Side-chain edits in a nanobody against a DUF3617 family protein

The target is a DUF3617 family protein from Rhodobacterales.

Target sequence: MRRTMSCLLMCLLASPAFAGPFDGRWELDPASCGAVYSEARVAIADDRIGFVESACRLTNPTAIRGMDSAVLYDMECSGEGMMECSGEGMTWSERILLARDGEAGLLIYSRGFASRRQRCPES

Starting nanobody, numbered sequentially along the chain: QLQLVESGGGLVQAGGSMRLSCAASRNIIGFVTGWHRQAPGKQRELVAKIFYDQTKYADSVKGRFTISRDNTKNTVYLQMNSLKVEDTAVYYCAAYLFILAETYWGQGTQVTVSS

Folding the sequences together gives this model.
């Protein structure tokens, strides 16, 4: 079996840029993926998660036994305080569970509430 | 699902006081909660909102109205003092949680300020 060229090509092609398990642009309705503004948009890049009017840092990732697709985080947020710009930002803390639901799904849970997002294609 | 039920509205004389209550069916910690009002022929407008220990008021009610929240009772209050005829409206309780990207509304309670 000749493995040298295929292995080298696979290794070279398999050196991707850093991408966390939840990285992506996520929407409630995939039709909104091209919109300039979407209230339901969630954007995740590494340890950062963004909502329509807030930006948060994810820290202290905690694996959950038997749930390989899920990670619990501490989340430190800052933003304008939903609905109206006040000119004065605010900060708050939450705990958030993020979980993959297949390739295209993201589950978000906090404080007894859950929602699901669909992955947007990369442009 | 979150249900909101307003109470405390009614008729009051100008210069008087009234307290509105909004009972939530579940824990509302982490929600942006508040009050909007709609006068006849006008668009619904924000009156006051509370998020954790932070509050915001419409300019027309600053110094007269106070919003507060009792998390142990899942209840949001609006204390309205020095009421004016211009405060006459249907008052709606609202709650927003950004992970749901949805605002929940109560059915409204009428406040009528007579001169």
């Amino acid at each position: 079996m000749r493995r040298t060229m295929s292995c080298l090509l696979m290794c070279l092609l398999a050196s991707p840029a850093f991408a966390g398990p939840f990285d992506g642009r996520w929407e409630l309705d995939p039709a909104s993926c091209g919109a300039v503004y979407s209230e339901a948009r969630v954007a995740i890049a590494d340890d950062r998660i963004g909502f329509v009017e807030s930006a948060c840092r994810l820290t202290n990732p905690t694996a959950i036994r038997g749930m390989d697709s899920a990670v619990l985080y501490d989340m430190e947020c800052s933003g304008e305080g939903m609905m109206e710009c006040s000119g004065e930002g605010m900060t708050w803390s939450e705990r958030i569970l993020l979980a993959r639901d297949g390739e295209a799904g993201l589950l978000i849970y906090s404080r007894g509430f859950a929602s699901r997002r669909q992955r947007c294609p990369e442009s | 699902q979150l249900q909101l039920v307003e109470s405390g509205g009614g008729l009051v004389q100008a210069g008087g006081s009234m307290r509105l209550s909004c009972a939530a069916s579940r824990n509302i910690i982490g929600f942006v909660t508040g009050w909007h009002r709609q006068a006849p022929g006008k668009q619904r407008e924000l009156v006051a909102k509370i998020f954790y220990d932070q509050t915001k008021y419409a300019d027309s009610v600053k110094g007269r109205f106070t919003i507060s929240r009792d998390n142990t009772k899942n209840t949001v209050y609006l204390q309205m003092n020095s009421l004016k005829v211009e405060d006459t409206a249907v008052y709606y309780c609202a709650a927003y949680l950004f992970i749901l990207a949805e605002t929940y509304w109560g059915q409204g309670t009428q406040v009528t300020v007579s001169s």

Every structure and outcome here is a computed prediction, with no laboratory measurement behind it.

Q: What does Y52G do in the binder's CDR2?

A: Predicted affinity is lower. The tyrosine rests against target W92 and hydrogen bonds to target E94 and R111. Glycine has no side chain to do either job, which may explain why this design cannot be placed reliably on the target. The starting sequence remains the incumbent, the best design so far.

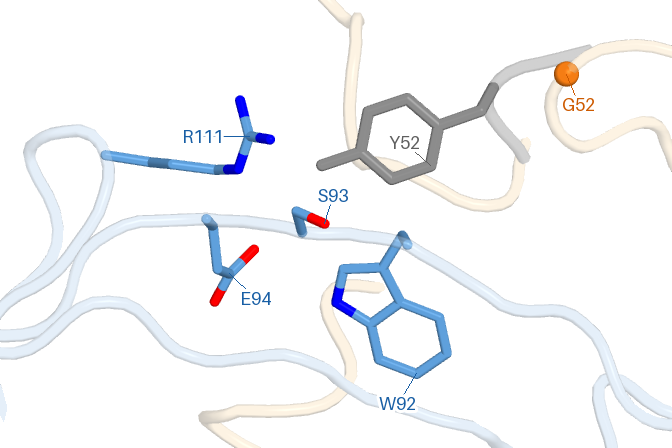
Y52G near target W92, E94 and R111, with the old side chain in gray, the new residue in orange and target residues in blue. Throughout, dashed lines are the polar contacts of just the one model drawn; the discussion ignores those that don't recur across predictions.

Q: What about Y52R at the same position?

A: This design is superior by the score and becomes the incumbent. Arginine keeps the contact with target W92 and forms a salt bridge with target E94. That pairing plausibly outweighs both the nearby positive charge of target R111 and a lost contact between binder V32 and target M82.

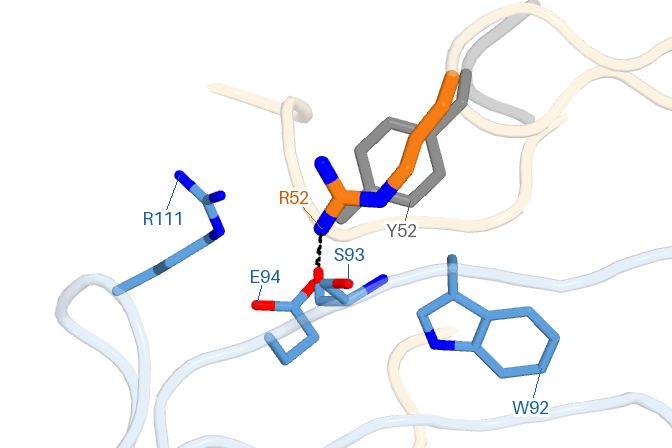
Y52R beside target W92, E94 and R111.

Q: How does F51L fare, next door in CDR2?

A: It is far inferior by the score. Leucine touches target M90 and W92 just as phenylalanine does, but the binder shifts, bringing its L46 against target E84 and its K49 against target E80 and M90. A short, branched side chain may seat the loop differently from a flat ring.

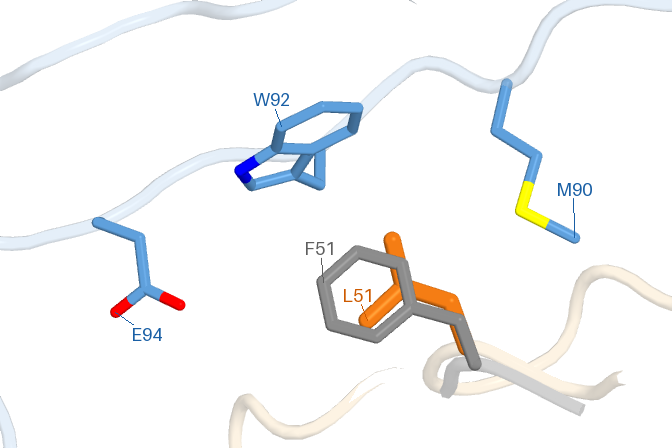
F51L with target M90, W92 and E94.

Q: What follows from A101G in CDR3?

A: Predicted affinity is higher, and the edit joins Y52R in the incumbent. Alanine sits against target A40, whereas glycine only grazes target L28, E39, A40 and R117. Meanwhile, binder Y96 gains packing against target E39 and a hydrogen bond to its backbone, and binder V32 regains target M82. Removing the methyl group may let the loop settle more snugly.

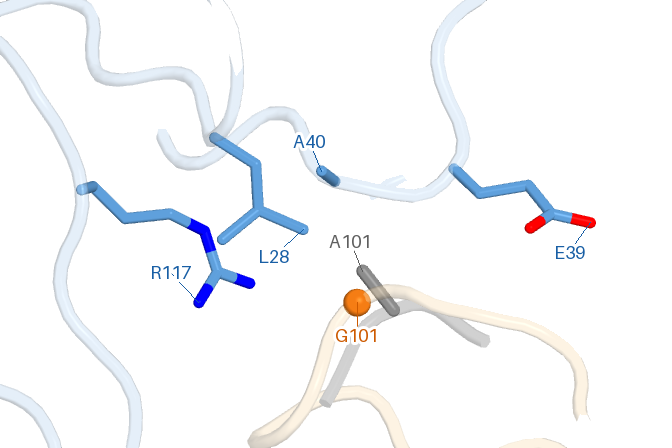
A101G among target L28, E39, A40 and R117.

Q: How does K49L in CDR2 compare?

A: It is about level by the score, so the lysine stays. Lysine hydrogen bonds to the backbone of target M82 and touches M83, while leucine lies against target M82, E84 and M90. Other contacts come and go, including the loss of binder R52's packing with target W92, and the trades appear to cancel.

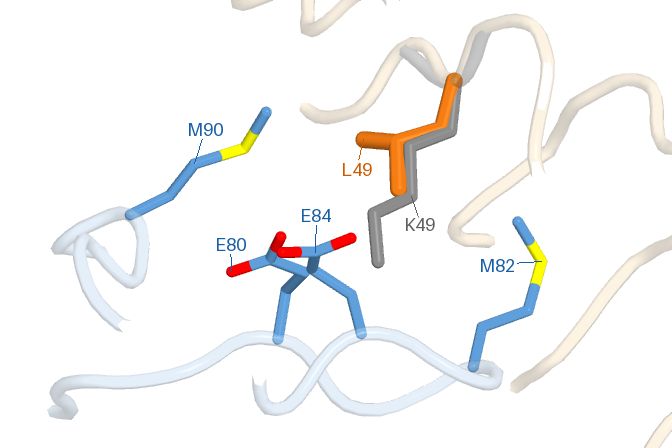
K49L near target E80, M82, E84 and M90, with the old binder overlaid on the new pose.

Q: What happens with I99Y in CDR3?

A: Predicted affinity is much lower. Isoleucine nestles against target I108, S110 and F113, while its backbone hydrogen bonds to target S115 and R117. Tyrosine reaches target F51 and E94 but loses the links to F113 and S115, and the binder moves. The ring is probably too large for the original arrangement.

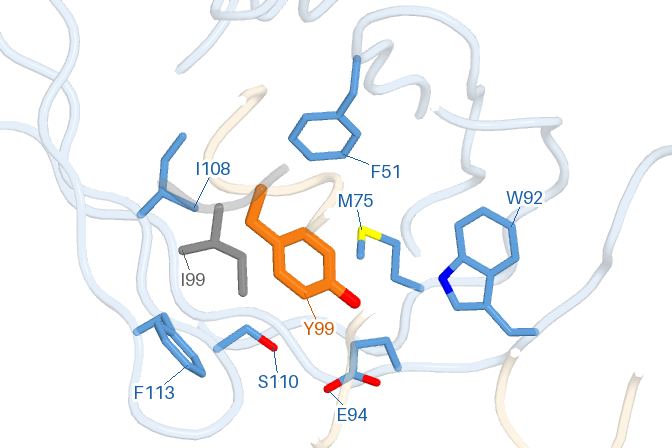
I99Y with target F51, E94, I108, S110 and F113.

Q: Where does F31V in CDR1 land?

A: The design is inferior by the score. Phenylalanine meets the ring of target F113, whereas valine makes no lasting contact with the target, presumably because it is too short. Binder I99 picks up target A114, but that does not appear to compensate.

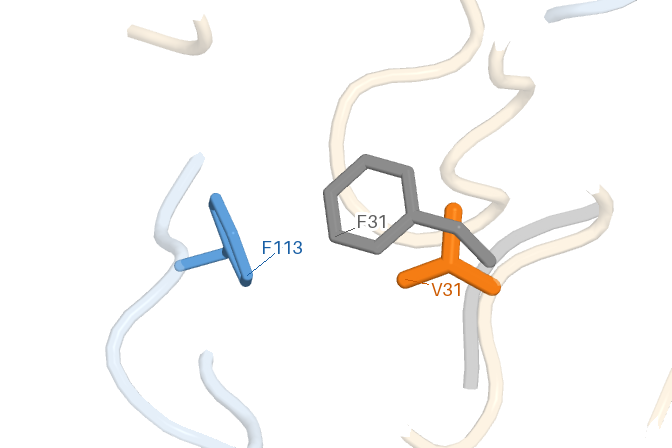
F31V beside target F113.

Q: What is the effect of F51M in the binder's CDR2?

A: Predicted affinity is essentially unchanged, and the incumbent stands. In the incumbent, phenylalanine covers target G81, M83, M90 and W92; methionine keeps only W92. Binder K49 gains a salt bridge with target E80 and binder V32 also meets that residue, which may offset losses here and elsewhere.

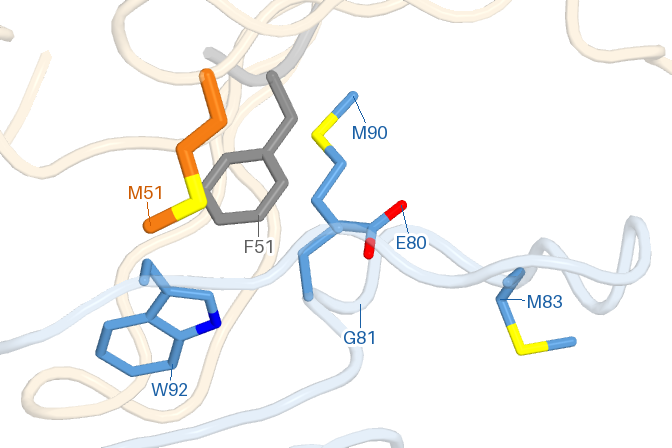
F51M with target E80, G81, M83, M90 and W92.

Q: How does G101M play out in CDR3?

A: By the score it is far inferior. Glycine just brushes target L28, E39, A40 and R117, and with methionine no dependable binding arrangement emerges. Since glycine also outranks alanine, the likely reading is that there is little room for a side chain here.

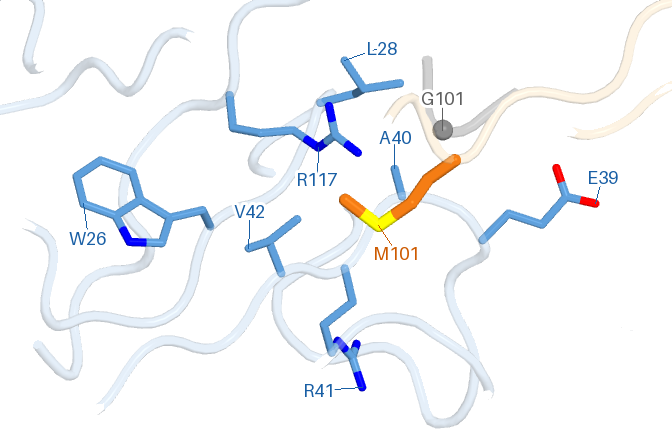
G101M overlaid on the earlier design's pose, near target L28, E39, A40 and R117.

Q: What does I99L do in CDR3?

A: It lowers predicted affinity. Leucine keeps the packing with target I108, S110 and F113, along with both backbone hydrogen bonds. The losses fall on its binder neighbours: Y96 stops packing against target E39, F98 loses its backbone bond to target R117, and E102 leaves target L28. Moving the side chain's branch point may be enough to disturb the loop.

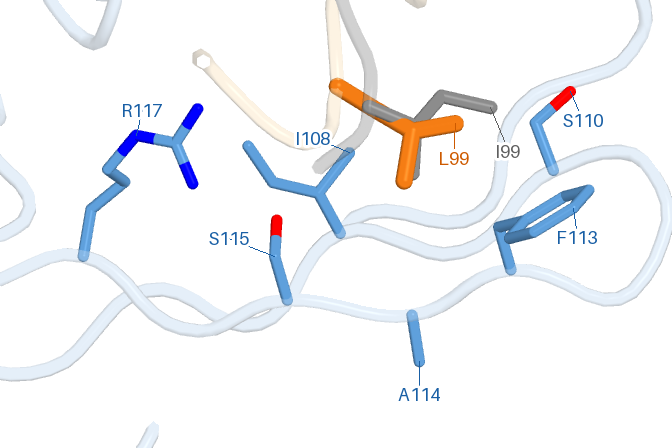
I99L with target I108, S110, F113, S115 and R117.

Q: And V32H in CDR1?

A: This design is inferior by the score. Valine presses against target M82, which histidine only skims. Binder G101 gains a backbone hydrogen bond with target A40, but binder Q1, K56 and Y96 each lose a contact. A compact hydrophobic group seems to suit the methionine better than a polar ring does.

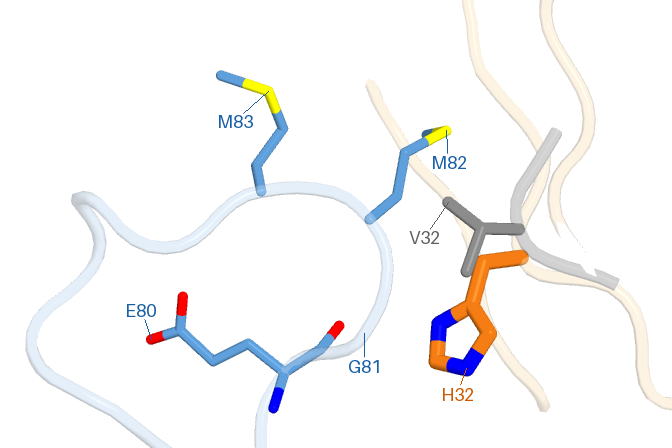
V32H near target E80, G81, M82 and M83.

Q: What comes of I99N in CDR3?

A: Predicted affinity is far lower. The complex is too uncertain to assign asparagine any contacts. Its polar amide is probably a poor substitute for isoleucine against the hydrophobic side chains of target I108 and F113. Taken with the leucine and tyrosine designs, this suggests that both shape and hydrophobicity matter.

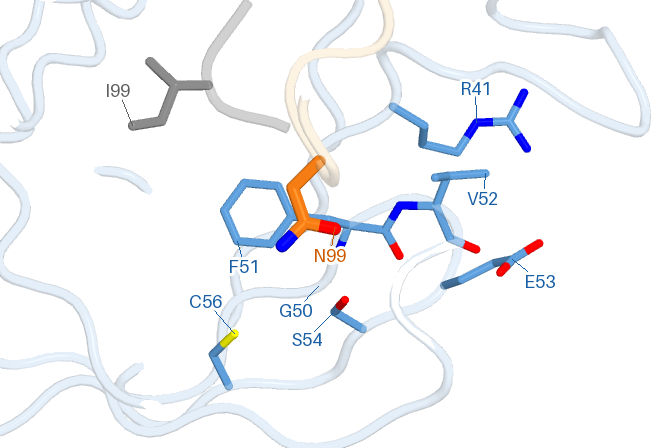
I99N overlaid on the earlier design's pose, with target R41, F51, V52 and E53.

Q: How does R26I in CDR1 compare?

A: The score puts it on a par with the incumbent, which is retained. Arginine hydrogen bonds to the backbone of target G112 and leans on target F113. Isoleucine keeps only the F113 contact, suggesting that the hydrogen bond and the positive charge are dispensable.

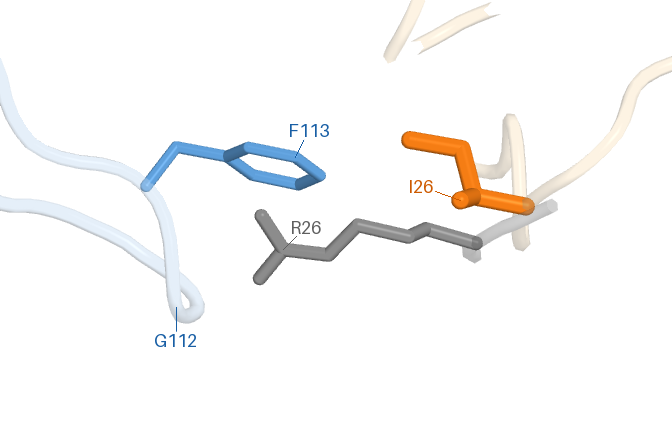
R26I beside target G112 and F113.

Q: What about Y96F in CDR3?

A: Predicted affinity holds about steady, and the edit is not carried forward. Removing the hydroxyl costs the hydrogen bond to the backbone of target E39, and binder T103 loses its own backbone bond to that residue. The ring still touches target E39 and M82 and adds target V52, so packing may be its main contribution.

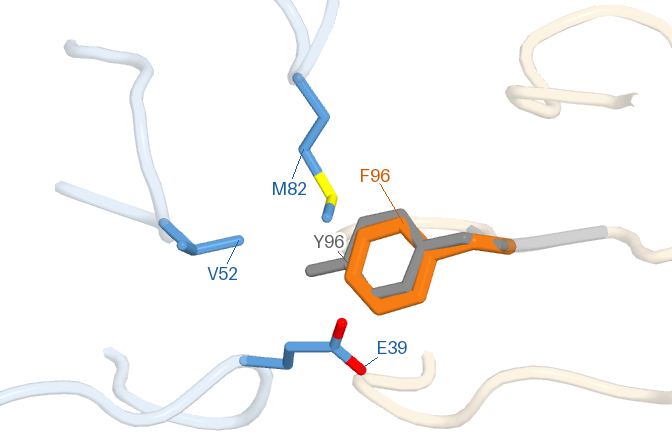
Y96F with target E39, V52 and M82.

Q: What happens with F98H in CDR3?

A: The design is superior by the score and takes over as the incumbent. Phenylalanine lies against target F51, M75 and E94. Histidine gives up M75 but keeps target F51 and the backbone bond to target R117, and it hydrogen bonds to E94. A polar ring plausibly suits that carboxylate better. Elsewhere, binder I99 gains target I96, while binder R52 loses its salt bridge with E94.

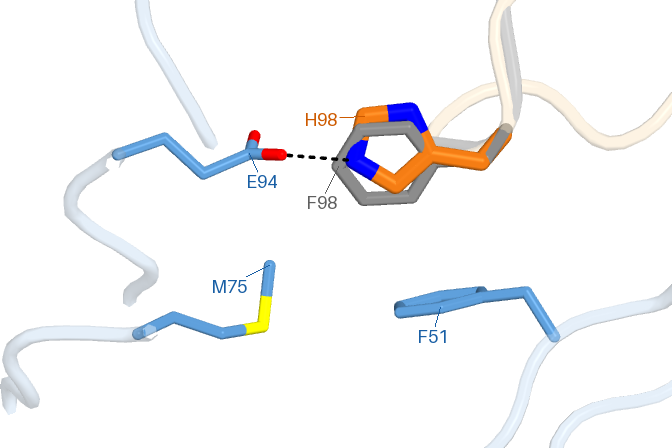
F98H with target F51, M75 and E94.

Q: How does F51R fare in the binder's CDR2?

A: Predicted affinity is lower, so phenylalanine stays. Arginine still reaches target M90 and W92 but drops M83, and binder K56 no longer packs against target E84. A charged group may be unwelcome on this largely hydrophobic patch.

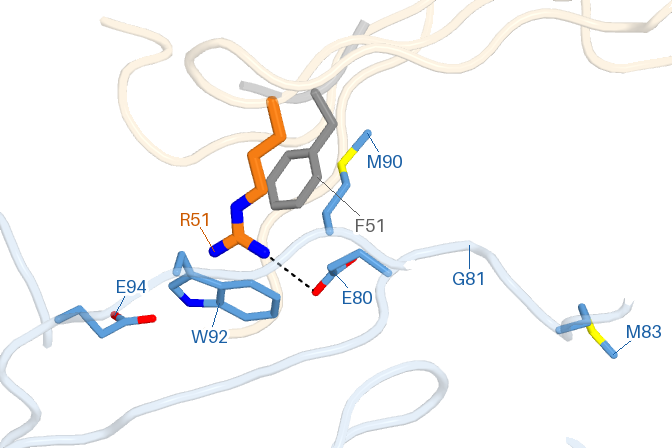
F51R near target E80, M83, M90, W92 and E94.

The best design overall is Y52R+A101G+F98H, which is far superior to the start by the score and has a confidently predicted interface.

Final sequence: QLQLVESGGGLVQAGGSMRLSCAASRNIIGFVTGWHRQAPGKQRELVAKIFRDQTKYADSVKGRFTISRDNTKNTVYLQMNSLKVEDTAVYYCAAYLHILGETYWGQGTQVTVSS

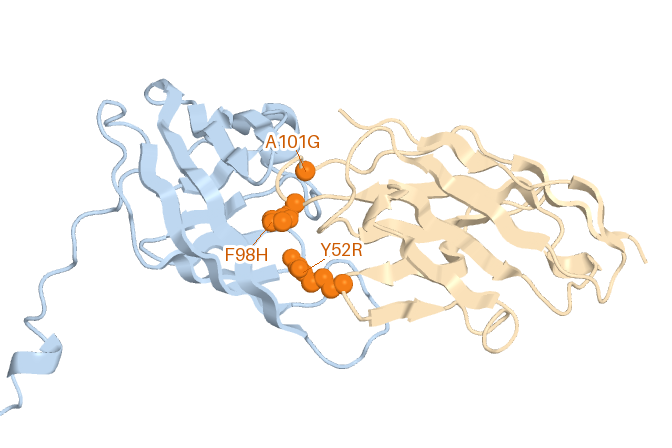
The whole final complex, with the target in pale blue, the binder in pale orange and Y52R+A101G+F98H as orange spheres.

The predictions favor a binder whose CDR3 fits closely against the target's strands. Binder position 99 wants isoleucine, with its side chain against target I96, I108, S110 and F113 and its backbone bonded to target S115 and R117. Histidine at binder 98 offers target E94 a polar partner, and glycine is preferred at binder 101. Either tyrosine or phenylalanine serves at binder 96.

In CDR2, the predictions favor arginine at binder 52 against target W92, although its salt bridge is absent from the final model. Phenylalanine at binder 51 covers target M83, M90 and W92, with methionine a comparable alternative in the design where it appears. In CDR1, binder F31 supplies a ring for target F113 and binder V32 a small hydrophobic partner for target M82. Binder positions 26 and 49 each tolerate the hydrophobic replacement tried.

On the same computed evidence, the binder edits to avoid are a bulkier, more polar or differently branched residue at 99, a long side chain at 101, leucine or arginine at 51, glycine at 52, valine at 31 and histidine at 32.